# Mutations in a minibinder designed against an L,D-carboxypeptidase/transpeptidase

The target, an L,D-carboxypeptidase/transpeptidase or possibly one domain of it, had this sequence: MEIIVDRKYKKATYTISNLTINGKWFCNVVEDTDRNLDSTMSPEYIKKVKDVNKNGINDDAITAIPKGTYKVTLNVVSPKFVKKDYYKKFCNGKLPRLLNVPGFDGVLMHCGSTAKSSAGCLILGYNKIKGGVIDSQKAFELVYKELLKDKDNITIKIL

The starting binder was a helical protein of 63 residues: QLTKEEAEEFFELAYGAMTDDDREAFEAARREGLSSLNEAQDRFAREMGYKSKREFLEFLKSL

Structure prediction before any mutation:
Amino acid sequence: MEIIVDRKYKKATYTISNLTINGKWFCNVVEDTDRNLDSTMSPEYIKKVKDVNKNGINDDAITAIPKGTYKVTLNVVSPKFVKKDYYKKFCNGKLPRLLNVPGFDGVLMHCGSTAKSSAGCLILGYNKIKGGVIDSQKAFELVYKELLKDKDNITIKIL
Amino acid sequence: QLTKEEAEEFFELAYGAMTDDDREAFEAARREGLSSLNEAQDRFAREMGYKSKREFLEFLKSL
Repeated sequence: MEIIVDRKYKKATYTISNLTINGKWFCNVVEDTDRNLDSTMSPEYIKKVKDVNKNGINDDAITAIPKGTYKVTLNVVSPKFVKKDYYKKFCNGKLPRLLNVPGFDGVLMHCGSTAKSSAGCLILGYNKIKGGVIDSQKAFELVYKELLKDKDNITIKIL
Repeated sequence: QLTKEEAEEFFELAYGAMTDDDREAFEAARREGLSSLNEAQDRFAREMGYKSKREFLEFLKSL
């Protein structure tokens, strides 16, 4: 099962993509700023690019993940999200998690409206507003249910 | 073939899948007539991985 995230709008503060699963369009994605990172770059270089405010810590959370192909797991509980009733009830806090993203930890697909809630994550929804998405829970659930059909063999390609 | 009403619903529901260039191309096809609009929507639906504009419209209506 292959997820493709095709970045179509790359703006100063957000990135909007189309999401397909096995060649079928399902929804949009909102991410932070695309800084032209790719997965062949060293984690150290990626962390330097992520440090936009140059304070030596990862606290500005305004950078989209590198282009590349990553494995996705549905088997890991996200401690932050399992505390939220919606995620606890829907998926027991086992949000889709991208594995081995260089320079990033805990990269998830989740609900939201704008890049402000992203922190390098992929926010699912329908791009009917400038710089954001609506109906994020519908998109998240539709994608999650599709991923469950082949849960141990999921890849995502960020273009 | 979609009716005129269904073709307008397609445009509204598929908005998020389109680029600005796609939207402009659909507006041009609409001005040329219903046959041109149906053909353009059918090609777009196939690019989105669906067999036809009707199949894609049914998916979009299920959201």

The target site comprised strand residues K8, Y9, N18, K24, W25, F26 and N28, loop residues G23 and Y126 to K128, and helical K138 and L142. Binder A17, M48, F56 and F59 gathered around target W25, while the backbone of binder residues 16 to 18 hydrogen-bonded to the target's strands. All structures and binding effects were computed, and none was measured. Each mutant was built from, and compared with, the running best.

## F to L at position 59

With F to L at position 59, in helix 4, predicted affinity fell. The phenylalanine had rested against target W25 and L142, whereas leucine met target F26 instead. Contacts appeared with target K128, but binder A17, M18 and D20 lost backbone hydrogen bonds, suggesting that the smaller side chain let the binder shift.

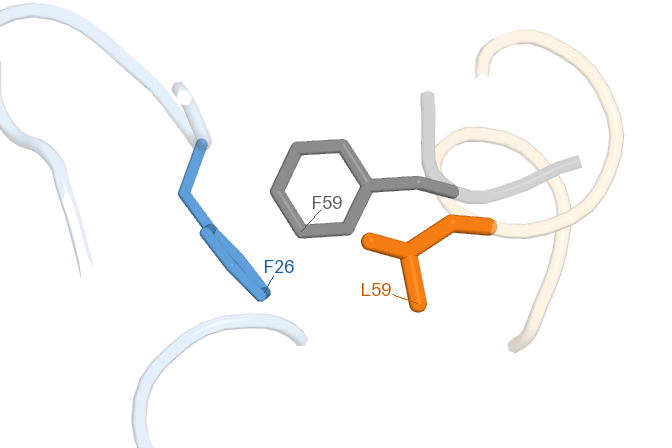
F to L at position 59 near target F26, with the old binder laid onto the new pose, the old side chain gray, the new one orange and target residues blue. Throughout, dashed lines are the polar contacts of just the one model drawn; some don't hold up in repeat predictions, and the text doesn't count them.

## Y to P at position 15 and Y to H at position 50

Combining Y to P at position 15 with Y to H at position 50 was expected to hurt badly, and no reliable pose emerged. Binder Y15 had only grazed the target, but Y50 had lain against target K24 and hydrogen-bonded to the backbone of W25. Proline could have distorted helix 1, or histidine could have fallen short of those partners.

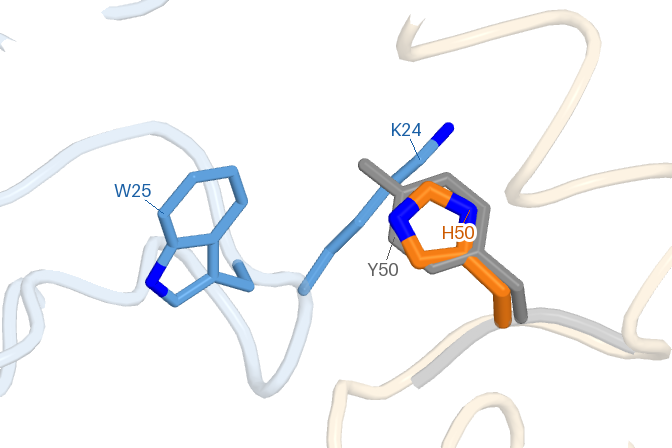
Y to H at position 50, with target K24 and W25.

## A to R at position 17

Predicted binding was far weaker after A to R at position 17. This helix 1 alanine had touched target W25 while its backbone bonded to target N18. The mutant could not be placed confidently, perhaps because arginine needed more room.

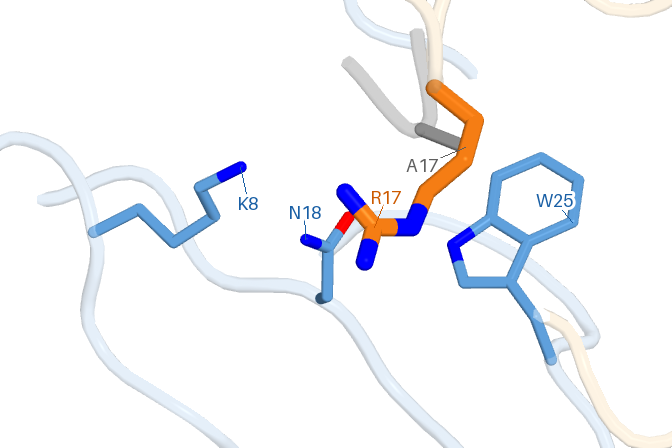
A to R at position 17, with target K8, N18 and W25.

## E to K at position 47

E to K at position 47, in helix 3, raised predicted affinity, and the mutant became the running best. Neither residue touched the target consistently, and binder D20 lost its backbone hydrogen bond to target Y9, so the contacts did not explain the gain.

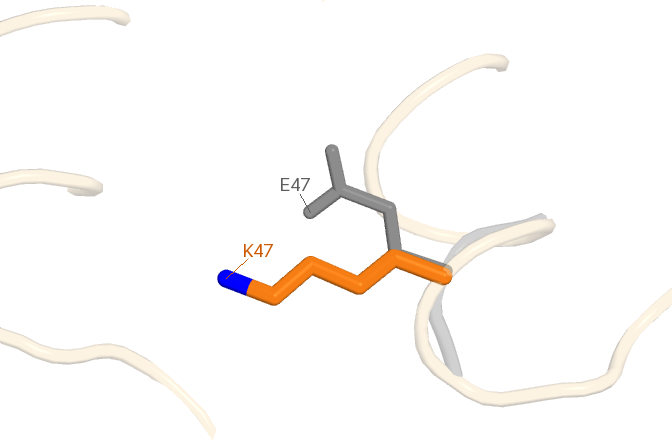
E to K at position 47, with no target residue close enough to draw.

## L to M at position 37

L to M at position 37 left predicted affinity about the same and was not kept. Neither hydrophobic side chain made lasting contact with the target from this part of helix 3.

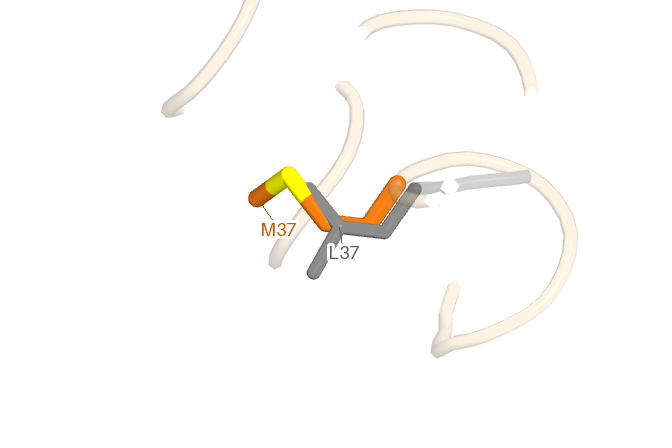
L to M at position 37, with no target residue within drawing range.

## A to L at position 17 and G to F at position 49

Predicted affinity dropped sharply with A to L at position 17 and G to F at position 49, and the pose became uncertain. Both added bulk near the target, one beside its W25 and the other in a loop skimming its G23 and K24. Either could have caused crowding.

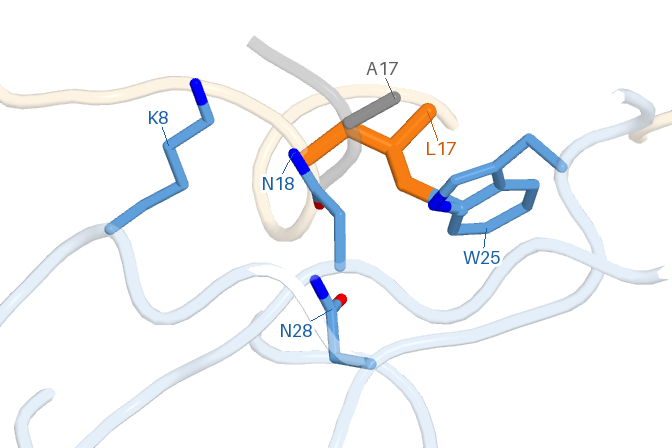
A to L at position 17, with target K8, N18, W25 and N28.

## A to I at position 17

For A to I at position 17, predicted affinity was much lower. Isoleucine still touched target W25, but backbone hydrogen bonds from binder residues 16, 17 and 18 to target N28, N18 and K8, respectively, disappeared. The larger side chain probably held this segment away from the strands.

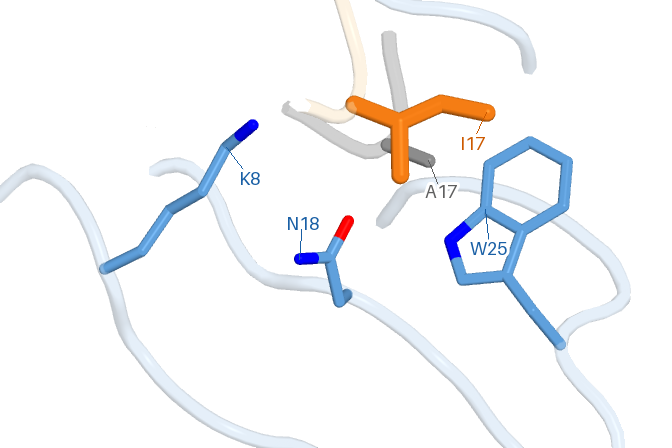
A to I at position 17, with target K8, N18 and W25.

## M to P at position 48

M to P at position 48 was expected to hurt greatly and gave no dependable pose. The methionine, in helix 3, had packed against target W25 and shared a backbone-to-backbone hydrogen bond with it. Proline, which lacks an amide hydrogen and strains helices, plausibly disturbed that pairing.

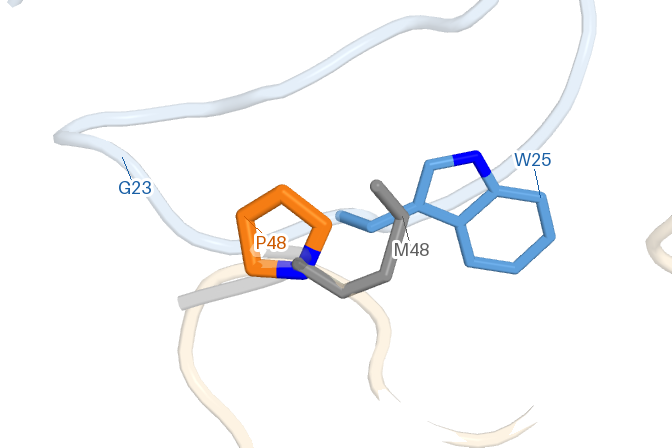
M to P at position 48, with target G23 and W25.

## A to F at position 17

A to F at position 17 made predicted binding far weaker, leaving the binder without a confident placement. An aromatic ring apparently could not fit where alanine's methyl group had met target W25.

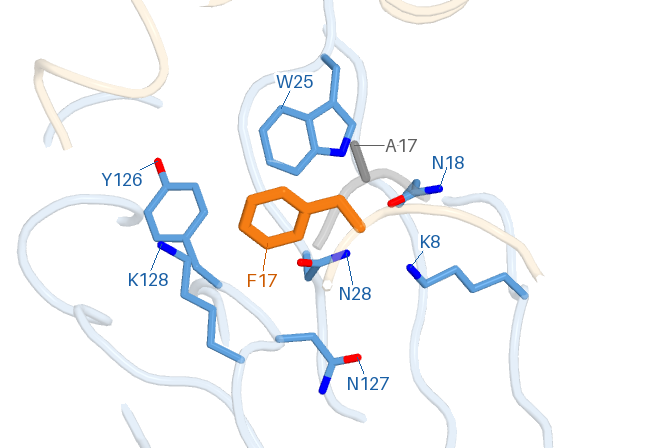
A to F at position 17, with target residues including K8, N18, W25 and N28.

## Y to Q at position 50

Predicted affinity fell with Y to Q at position 50. Glutamine merely brushed target K24 and lost the tyrosine's hydrogen bond to the target W25 backbone. Binder F59 also moved from W25 to K24, and binder R23 approached the like-charged target K8. The tyrosine seemed to supply both a flat packing surface and a well-placed hydroxyl.

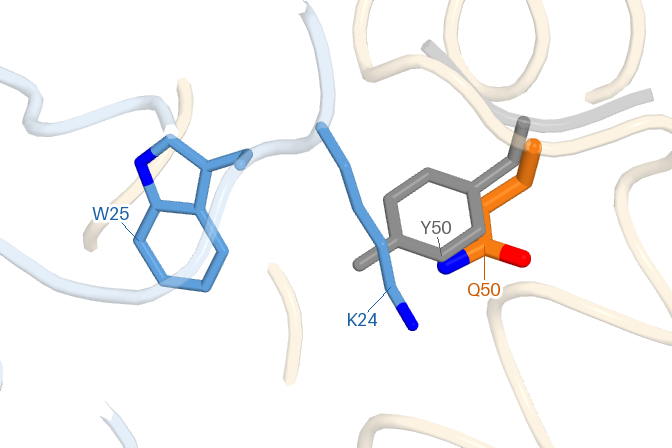
Y to Q at position 50, with target K24 and W25.

## M to Y at position 48 and L to M at position 60

Together, M to Y at position 48 and L to M at position 60 lowered predicted affinity. Binder Y48 preserved the methionine's interactions, and M60, unlike the peripheral leucine, engaged target W25, Y126 and K138. However, binder F59 left target W25 and binder L63 traded Y126 for K138, so the new contacts may have displaced better ones.

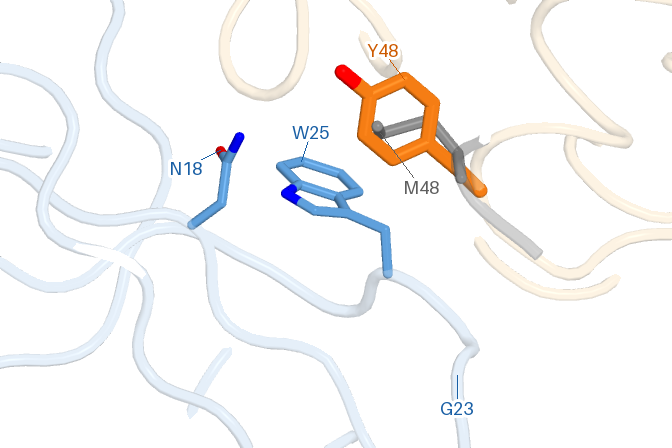
M to Y at position 48, with target N18, G23 and W25.

## G to S at position 49 and F to Y at position 56

Predicted binding was much weaker with G to S at position 49 and F to Y at position 56, and no trustworthy pose was found. Serine might have restricted the binder's loop, or the tyrosine hydroxyl might have fitted poorly where F56 had met target W25. The effects could not be separated.

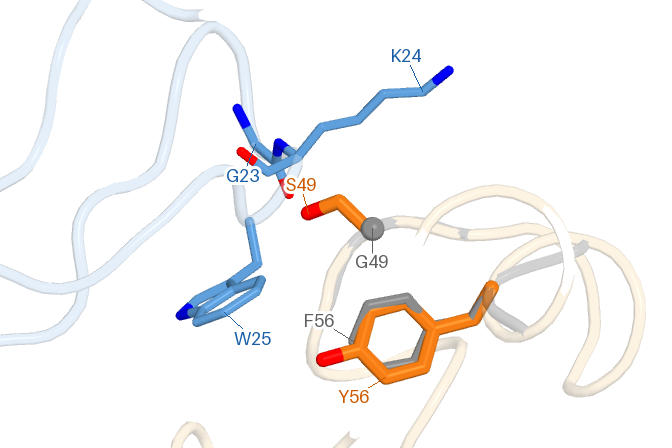
G to S at position 49 and F to Y at position 56, laid onto the earlier design's pose, with target G23, K24 and W25.

## T to S at position 19 and D to E at position 21

T to S at position 19 with D to E at position 21 left predicted affinity essentially unchanged, and neither was retained. Binder residue 19 still only skirted target K8 and Y9, and residue 21 remained out of steady contact. Binder D20 settled against Y9 without evident benefit.

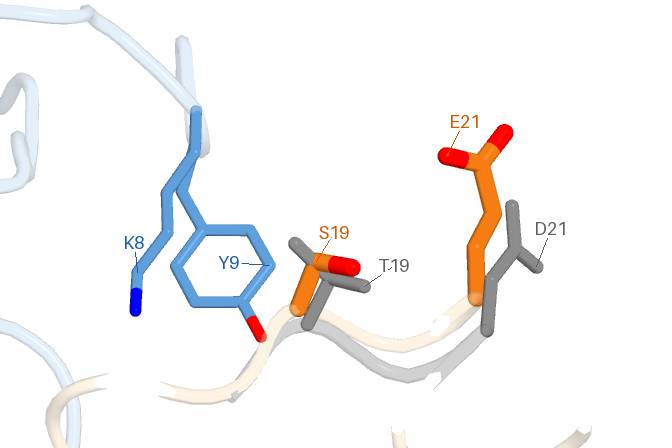
T to S at position 19 and D to E at position 21, with target K8 and Y9.

## G to L at position 16

After G to L at position 16, predicted affinity rose greatly, and this mutant became the running best. Leucine kept the glycine's backbone hydrogen bonds to target K8 and N28 while adding packing against target W25, Y126, N127 and K128. It probably filled a vacant space, burying nonpolar surface without disturbing helix 1.

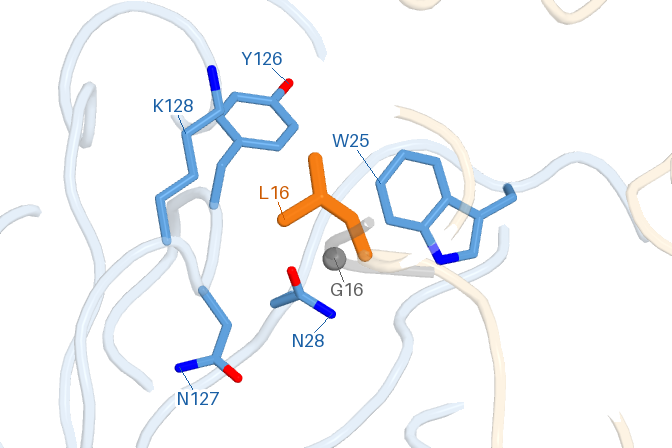
G to L at position 16, with target W25, N28, Y126, N127 and K128.

## A to M at position 17 and L to I at position 63

A to M at position 17 with L to I at position 63 gave far lower predicted affinity. Binder M17 retained alanine's contacts, and the terminal I63 reached target W25 as well as Y126. Yet binder M18 and T19 lost interactions with target K8, and binder F56 left W25. Crowding at position 17 would fit the earlier mutants, although it was not isolated here.

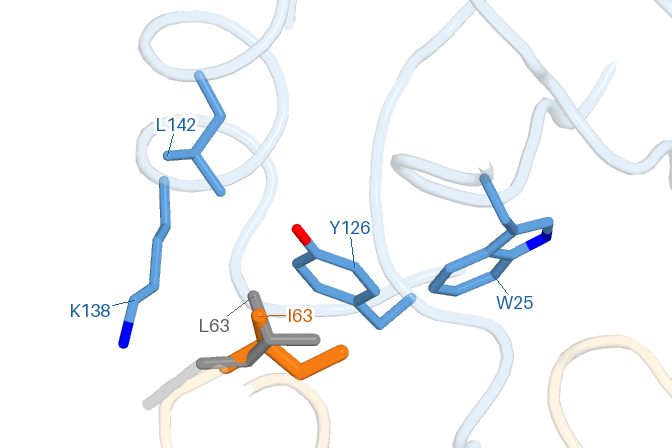
L to I at position 63, with target W25, Y126, K138 and L142.

## A to V at position 17

A to V at position 17 was expected to hurt severely. Valine maintained the contacts with target N18 and W25, but binder F56 lost W25 as binder L63 gained it. Even this modest enlargement seemed to upset the packing around the tryptophan.

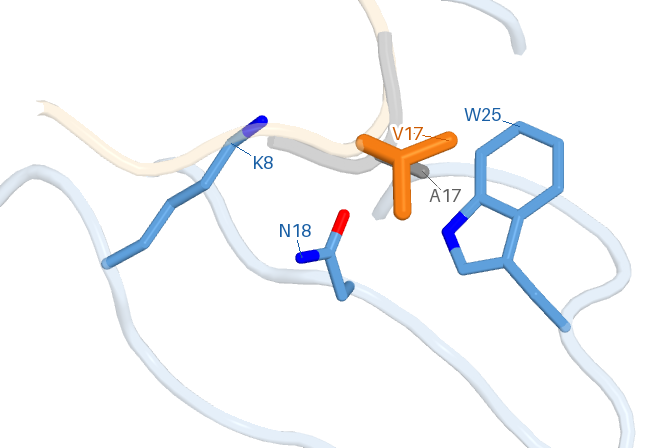
A to V at position 17, with target K8, N18 and W25.

## E to R at position 32

Predicted affinity held roughly steady with E to R at position 32, which was not carried forward. This helix 2 position had no persistent target contact with either charge.

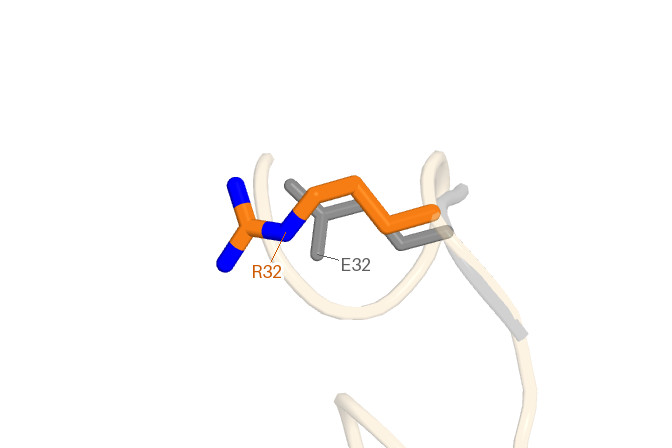
E to R at position 32, with no target residue near enough to show.

## Y to S at position 50 and L to F at position 63

With Y to S at position 50 and L to F at position 63, predicted affinity fell steeply. Serine lost the tyrosine's hold on target K24 and W25. Binder F63 added target W25 and L142 to its Y126 contact, but binder F56 came away from W25. Losing the tyrosine probably contributed, given the earlier glutamine mutant.

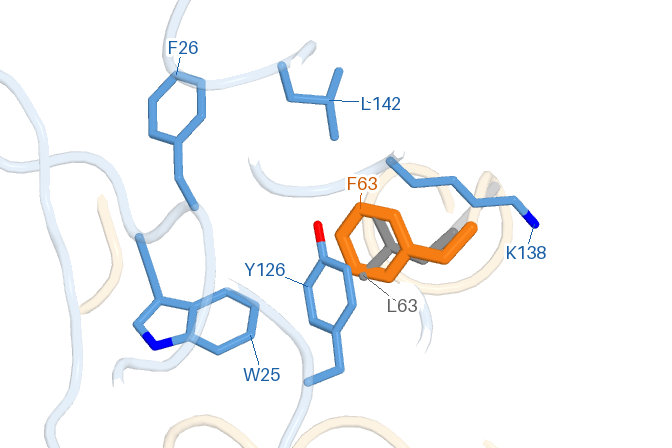
L to F at position 63, with target W25, F26, Y126, K138 and L142.

## Y to L at position 15 and F to M at position 26

Y to L at position 15 with F to M at position 26 strengthened predicted binding, and both entered the running best. Binder residue 15 still only grazed target K8, and residue 26, in helix 2, made no steady contact. Binder D20 gained a hydrogen bond to target Y9, while binder T19 stopped packing against K8. These shifts did not clearly explain the gain, and neither mutation could be credited alone.

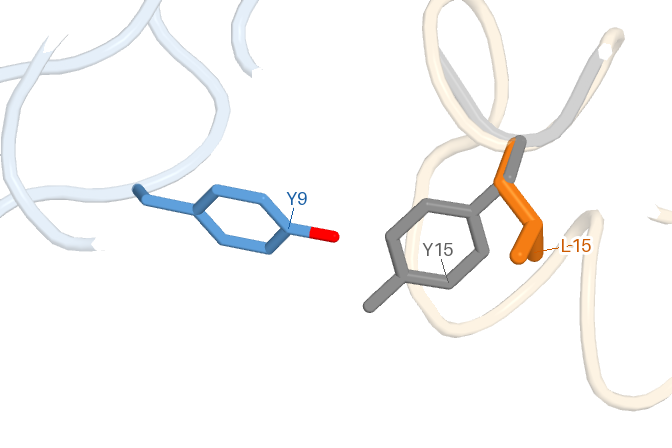
Y to L at position 15, with target Y9.

## The final design and what the predictions favored

The best design overall carried L15, L16, M26 and K47, with a confidently modelled interface and far higher predicted affinity than the start: QLTKEEAEEFFELALLAMTDDDREAMEAARREGLSSLNEAQDRFARKMGYKSKREFLEFLKSL

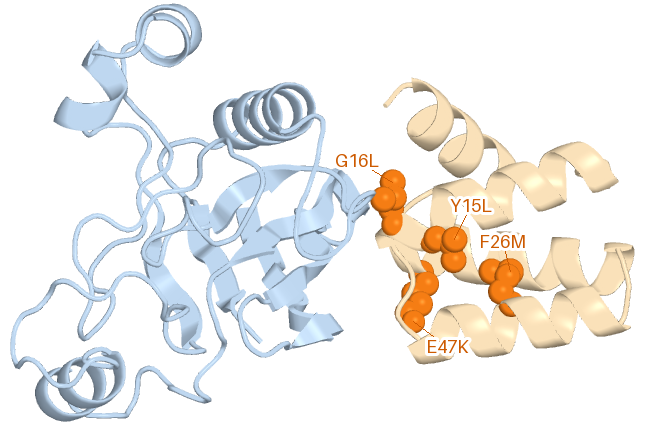
The final complex, with the target pale blue, the binder pale orange and side chains differing from the start as orange spheres.

The predictions favored a binder that enclosed target W25 while preserving backbone hydrogen bonds to target K8, N18, W25 and N28. In the binder, this meant leucine at position 16, reaching toward the target's Y126 to K128 loop, beside a small alanine at 17. It also meant methionine at 48, tyrosine at 50 for its ring and hydroxyl, and phenylalanine at 59. Binder G49, F56 and L63 appeared worth keeping, though they were only changed alongside other residues. L15, M26 and K47 were favored without a clear structural reason.

The predictions argued against enlarging binder position 17, placing proline at 48, or shrinking the aromatic residues at 50 and 59. Added contacts from the binder's C-terminal end were not favored in the mutants where F56 or F59 lost hold of target W25.